# Side-chain substitutions in a minibinder against a DUF3224 protein

The target was the DUF3224 domain-containing protein from a Chloroflexota bacterium.

Target sequence: MTSTTWHASGEVIEREELLDGRCQVVLDGESDGSGDGAAGVVFAVSLVWLLGREGAIPLSEGYVTVADDAGELNASLDTGAVEASEETGAAAVRARFAVDAAEGELAGFSQLSGDAVGGARVTCDIEVGMESWSGELRLEEIE

Starting minibinder sequence: MKEPEEVLGVVARRLPSGEYNITVLIRRGEEVFTQTAKDVGKRLTASLLGLFEQEPDRALNYFRHLLLLKDRRNQ

All structures and binding outcomes described here were predicted by computation, and none was measured in the laboratory.

## The far end of helix 2

The first step changed binder Arg73 to Lys, and according to the prediction the variant bound no differently from the starting design. Near the end of helix 2, the arginine had only grazed target Ala67 and Glu72, and the lysine only grazed Glu72. Keeping the same charge at so peripheral a site presumably altered little. The starting design remained the incumbent, the best design so far and the basis for the next step.

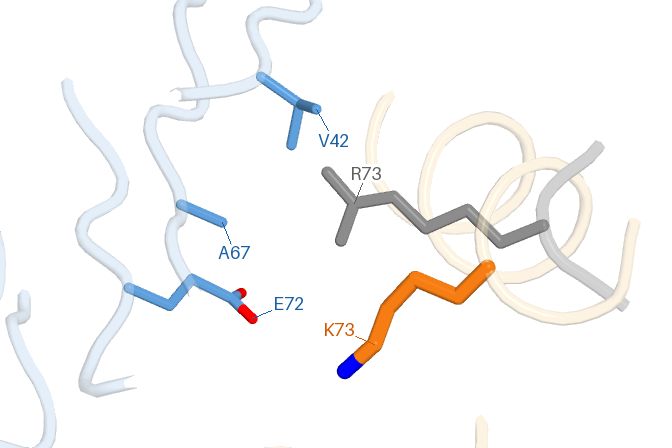
Binder Arg73 to Lys, with the old side chain in gray, the new one in orange, and target Val42, Ala67 and Glu72 in blue. Here and below, any dashes link polar atoms that lie close in one sampled model; the text goes by what most predictions agree on, which may be fewer bonds.

The next step changed binder Leu68 to Trp, and the modelled complex suggested no real change in binding. The leucine had rested against target Val26, whereas the larger indole lay against target Ile13. One hydrophobic contact seemed to have been traded for another, and the substitution was set aside.

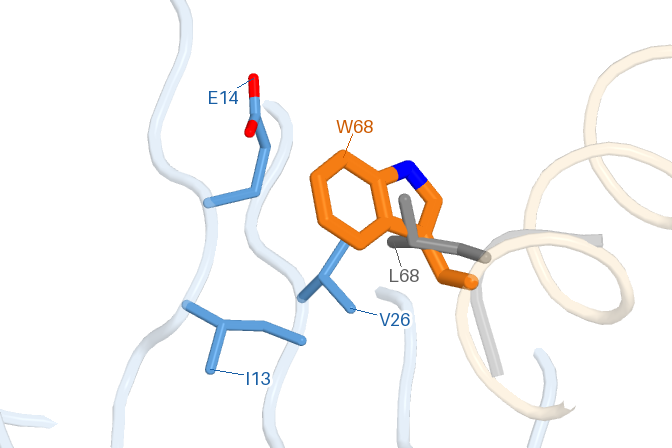
Binder Leu68 to Trp, beside target Ile13, Glu14 and Val26.

## Helix 1 and the amino-terminal loop

With binder Arg43 changed to Asn in helix 1, predicted engagement with the target intensified. The arginine had formed a salt bridge with target Glu103 and reached a target loop, contacting Ser113 and Gly114 and hydrogen bonding to the Ser113 backbone. The asparagine instead bonded to the backbone of target Ala102 and lay against Glu103, with which it shared a backbone hydrogen bond. A short amide may suit this strand better than a long, flexible cation. The variant became the incumbent.

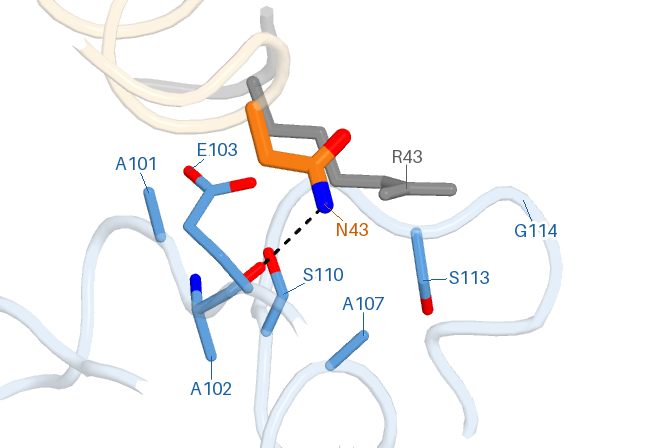
Binder Arg43 to Asn, among target residues including Ala102, Glu103, Ser113 and Gly114.

The binder with Lys2 changed to Leu, in the amino-terminal loop, was predicted to match the incumbent. The lysine had made only glancing contact with target Glu16 and Leu19. The leucine settled against target Leu19 and Asp20, but binder Met1 lost its own contact with Leu19, which may have cancelled any benefit. Lys2 was retained.

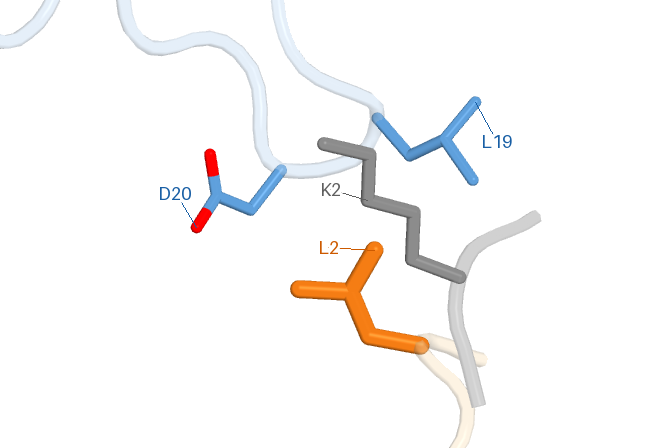
Binder Lys2 to Leu near target Leu19 and Asp20, with the old binder superimposed on the new pose.

Once binder Ser47 was changed to Phe, binding was expected to increase greatly. From helix 1, the serine had scarcely reached target Asp100, Ala101 and Leu112, whereas the phenyl ring pressed against Asp100. The ring probably covered surface that the small polar side chain had left open. Phe47 was carried forward with Asn43.

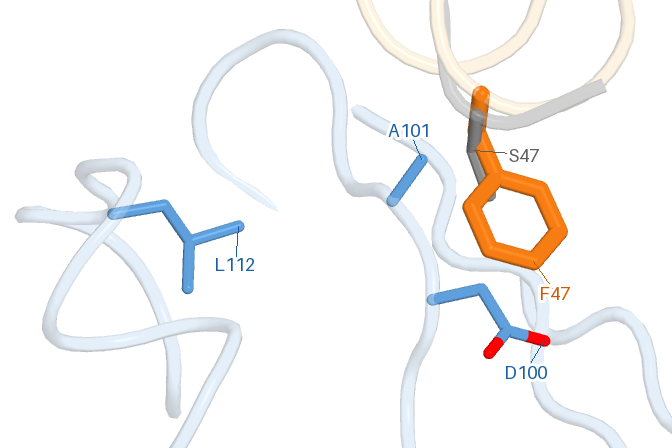
Binder Ser47 to Phe, beside target Asp100, Ala101 and Leu112.

## Helix 2 across the target strands

After binder Arg58 was changed to Trp, Asn61 to Tyr and Leu69 to Trp, all in helix 2, the design was predicted to bind much as before. Trp58 hydrogen bonded to target Tyr63, which the arginine had hardly touched. Trp69 extended the leucine's contacts with target Ala44 and Thr65 to Val42, Ala67 and Glu72, hydrogen bonding to the last. However, Tyr61 lacked the asparagine's hydrogen bond to target Glu61, and binder Tyr62 lost its bond to the backbone of target Ala75. Gains and losses may have balanced, and none of the substitutions was kept.

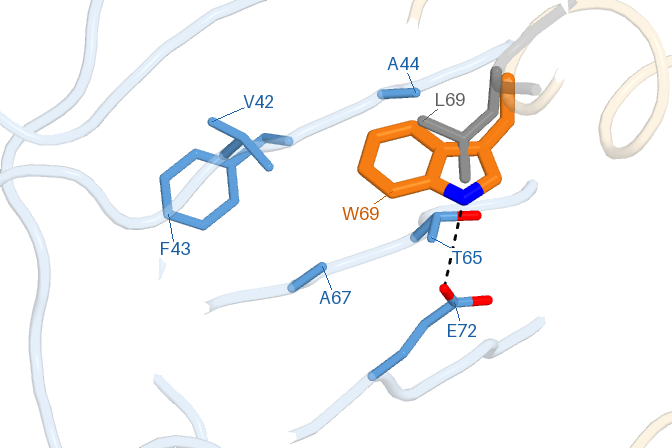
Binder Leu69 to Trp, among target residues including Val42, Ala44, Thr65, Ala67 and Glu72.

The following step changed binder Lys2 to Leu, Asn61 to Val and Arg73 to His, and by the prediction this variant bound worse than the incumbent. Leu2 met target Glu16, but Val61 kept only target Tyr63, giving up Glu61. His73 lost the salt bridge that Arg73 made with target Glu72 in the incumbent, and binder Arg72 lost one with target Glu11. Poorer pairing with these acidic residues was a plausible cause, although no single substitution could be blamed. The incumbent stood.

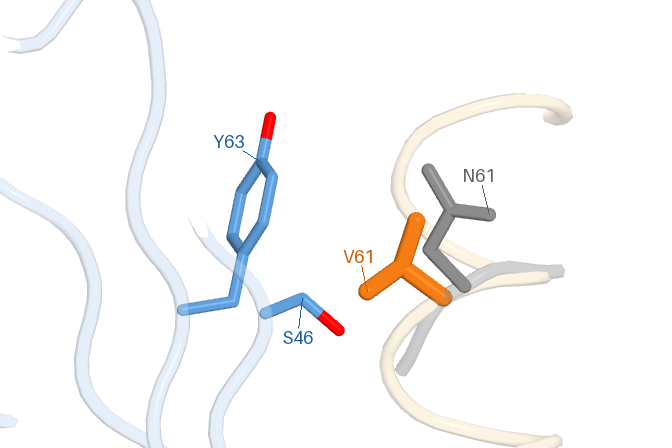
Binder Asn61 to Val near target Ser46 and Tyr63, with the old binder superimposed on the new pose.

When binder Leu69 alone was changed to Ser, the modelled complex indicated tighter binding. The leucine had lain against target Ala44 and Thr65, which the serine merely brushed. No new interaction appeared, so the contacts did not explain the improvement. Ser69 entered the incumbent.

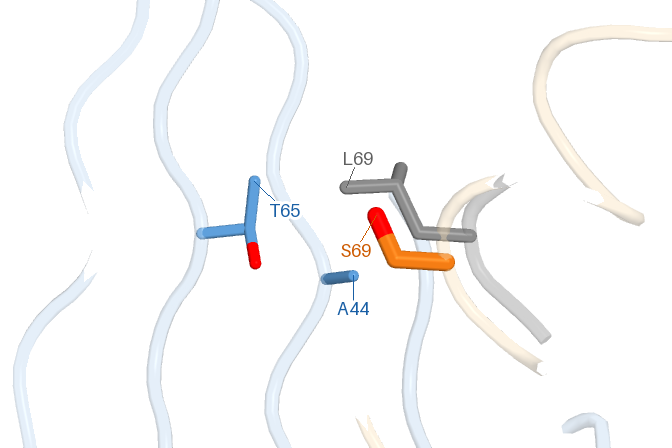
Binder Leu69 to Ser, beside target Ala44 and Thr65.

With binder Arg58 changed to Leu, Asn61 to Tyr and Arg72 to Tyr, predicted engagement fell sharply. The variant could not be placed reliably on the target, so its contacts were unknown. In the incumbent, Arg58 had skimmed target Tyr63, Asn61 had hydrogen bonded to target Glu61, and Arg72 had formed salt bridges with target Glu11 and Asp28. Removing these polar groups together from an acidic surface may have been costly, but their effects could not be separated. The variant was discarded.

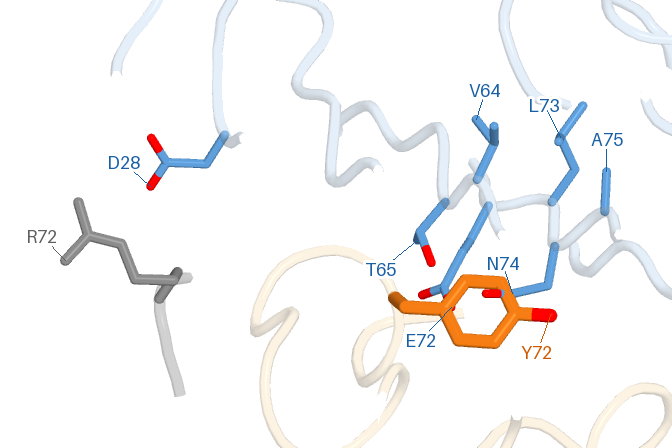
Binder Arg72 to Tyr, with the variant superimposed on the earlier design's pose and target residues including Asp28, Thr65 and Glu72 drawn.

The binder with only Arg72 changed to Ile was computed to perform on a par with the incumbent. The isoleucine preserved the arginine's packing against target Ile13 and Asp28 but could not form its salt bridges. Those charge pairs therefore appeared dispensable, at least while the packing remained. Arg72 stayed in place.

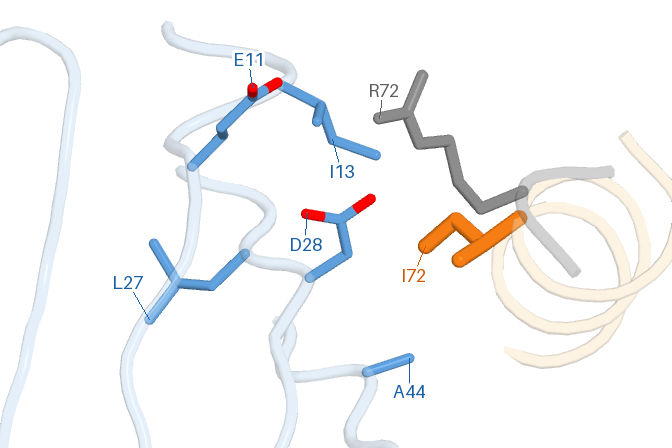
Binder Arg72 to Ile, among target residues including Glu11, Ile13 and Asp28.

## The middle of helix 2

Once binder Tyr62 was changed to Leu and His65 to Phe, binding was expected to decrease. The tyrosine had contacted target Tyr63, Asn74, Ser76 and Asp100, with hydrogen bonds to Asp100 and the backbone of Asn74 and Ala75. The leucine retained only the Tyr63 contact. Phe65 covered much the same surface as the histidine but lacked its hydrogen bonds to target Ser46 and Thr65. Either loss could have contributed, and neither substitution was adopted.

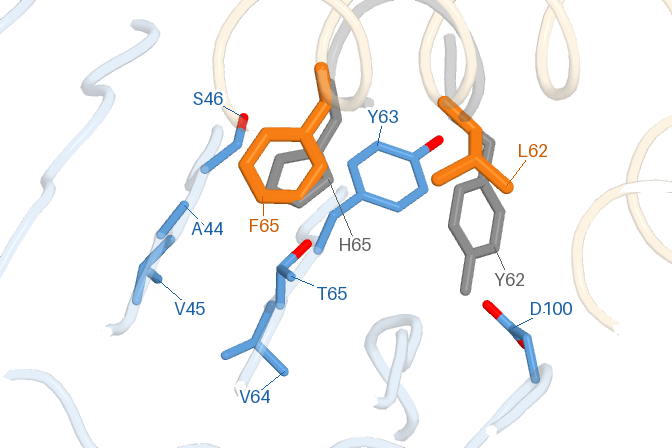
Binder Tyr62 to Leu and His65 to Phe, with target residues including Ser46, Tyr63, Thr65 and Asp100.

After binder His65 was changed to Thr, the design was predicted to bind far more loosely. The threonine still touched target Ala44, Val45, Tyr63 and Val64, but it no longer packed against Ser46 or hydrogen bonded to Ser46 and Thr65. In helix 1, binder Asn43 also lost interactions with target Ala102 and Glu103, suggesting that a small, branched residue here disturbed the seating of the whole binder. His65 was retained.

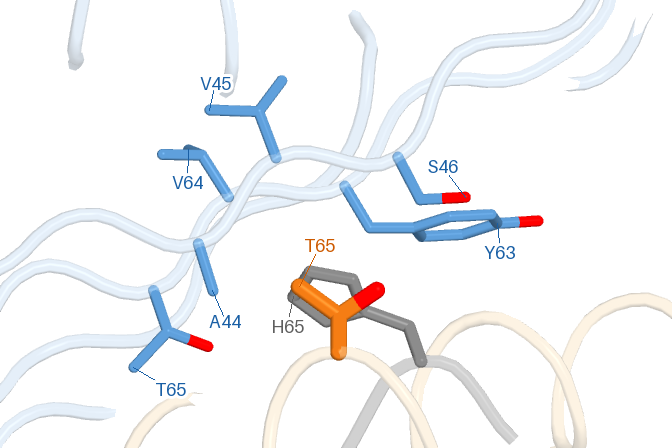
Binder His65 to Thr, beside target Ala44, Val45, Ser46, Tyr63, Val64 and Thr65.

A further step changed binder Lys2 to Tyr and His65 to Phe, and according to the prediction the variant bound about as well as the incumbent. Tyr2 lay against target Leu19, as the lysine by then did, and Phe65 again preserved the histidine's packing without its hydrogen bonds. Set beside the threonine result, this suggested that a flat ring mattered more here than those bonds. It also pointed to the loss of binder Tyr62 as the likelier cause of the decline when Leu62 accompanied Phe65. The incumbent was unchanged.

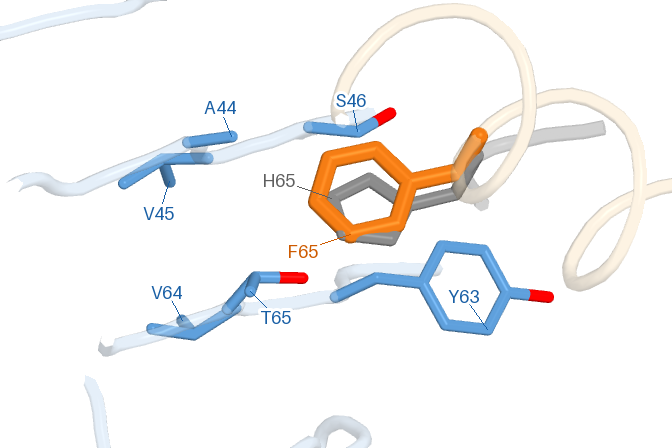
Binder His65 to Phe, beside target Ala44, Val45, Ser46, Tyr63, Val64 and Thr65.

## Helix 2 opposite target Glu61 and Ala44

When binder Met1 was changed to Pro, Asn61 to Arg and Leu67 to Lys, the modelled complex suggested tighter binding. Arg61 replaced the hydrogen bond to target Glu61 with a salt bridge and rested against both Glu61 and Tyr63. Pro1 only skimmed target Glu16 and Leu19, where the methionine had packed against Leu19, and binder position 67 made no lasting target contact before or after. The new charge pair was one possible explanation, but its effect was not isolated. All three substitutions were carried forward.

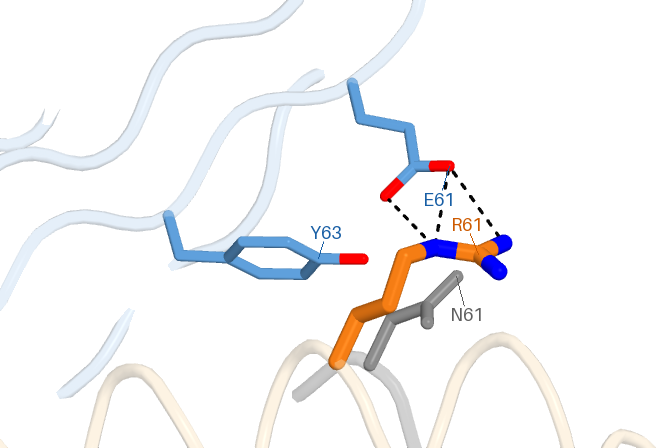
Binder Asn61 to Arg, beside target Glu61 and Tyr63.

With binder Arg61 then changed to Pro, predicted engagement remained steady. The proline kept the contact with target Tyr63 but lost Glu61, which argued against the salt bridge as the sole source of the preceding gain. Proline usually strains a helix, and the contacts did not show why it was tolerated. Arg61 remained in the incumbent.

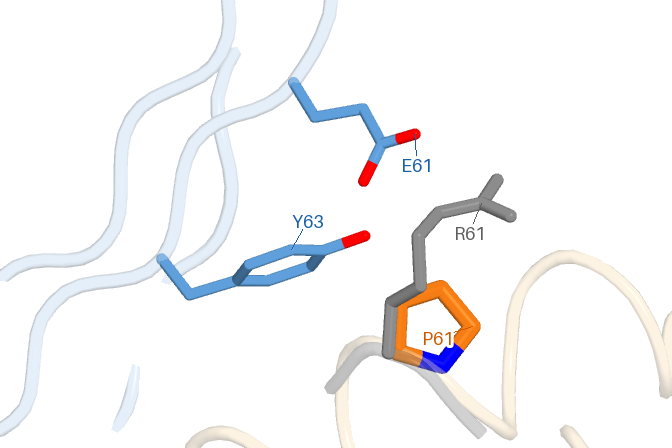
Binder Arg61 to Pro, beside target Glu61 and Tyr63.

The binder with Arg61 changed to His and Ser69 to Phe was predicted to outbind the incumbent. His61 still lay against target Glu61 and Tyr63, exchanging the salt bridge for a hydrogen bond. Where the serine had made little contact, Phe69 spread over target Val42, Ala44, Thr65 and Ala67. Covering this largely nonpolar patch may have helped, but the substitutions were not tested separately, and serine's earlier advantage over leucine ruled out a simple preference for bulk. Both were kept.

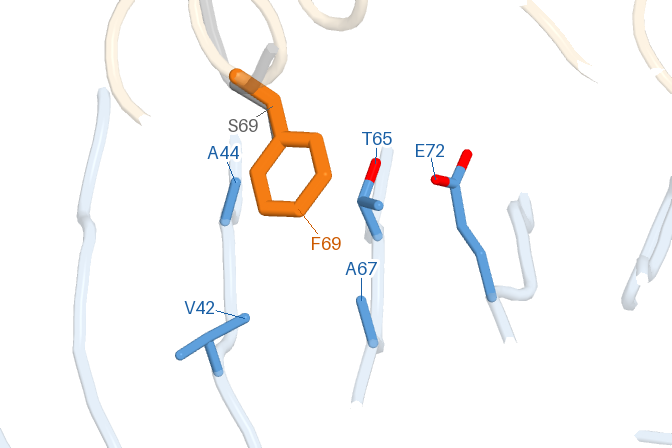
Binder Ser69 to Phe, beside target Val42, Ala44, Thr65, Ala67 and Glu72.

## The interface as a whole

This last variant ranked best overall, with a confidently modelled interface and far better predicted binding than the starting design. It differed from the start in carrying Pro1, Asn43, Phe47, His61, Lys67 and Phe69.

Final minibinder sequence: PKEPEEVLGVVARRLPSGEYNITVLIRRGEEVFTQTAKDVGKNLTAFLLGLFEQEPDRALHYFRHLKLFKDRRNQ

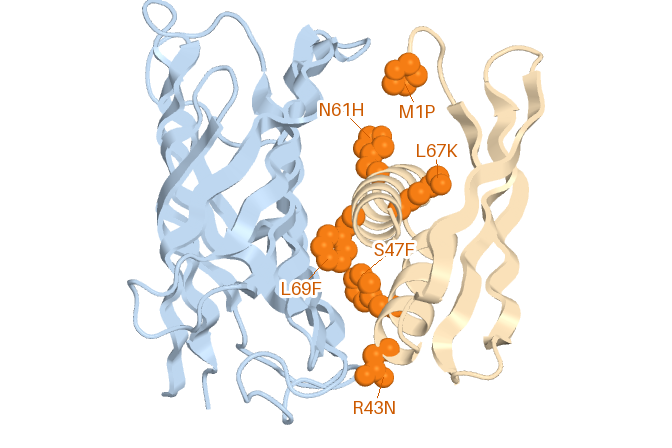
The whole final complex, with the target in pale blue, the binder in pale orange and the side chains that differ from the start as orange spheres.

On binder helix 1, the predictions favored a short amide at position 43, able to hydrogen bond along target Ala102 and Glu103, and an aromatic ring at 47 against target Asp100. Between them, binder Leu44 contacted target Asn74 and Ala101 but was never varied.

On helix 2, they favored tyrosine at 62, both packing and hydrogen bonding around target Asn74, Ala75 and Asp100, and a ring at 65, either histidine or apparently phenylalanine, over the strands bearing target Ser46 and Tyr63. His61 with Phe69 was the best flanking combination, although both positions accepted quite different residues. Individual substitutions at binder positions 2, 68, 72 and 73 made little predicted difference.

The predictions disfavored a small, branched residue at binder position 65 and, less directly, the loss of Tyr62. They also disfavored the combinations that removed both the polar partner of target Glu61 and a salt-bridging arginine at the end of helix 2.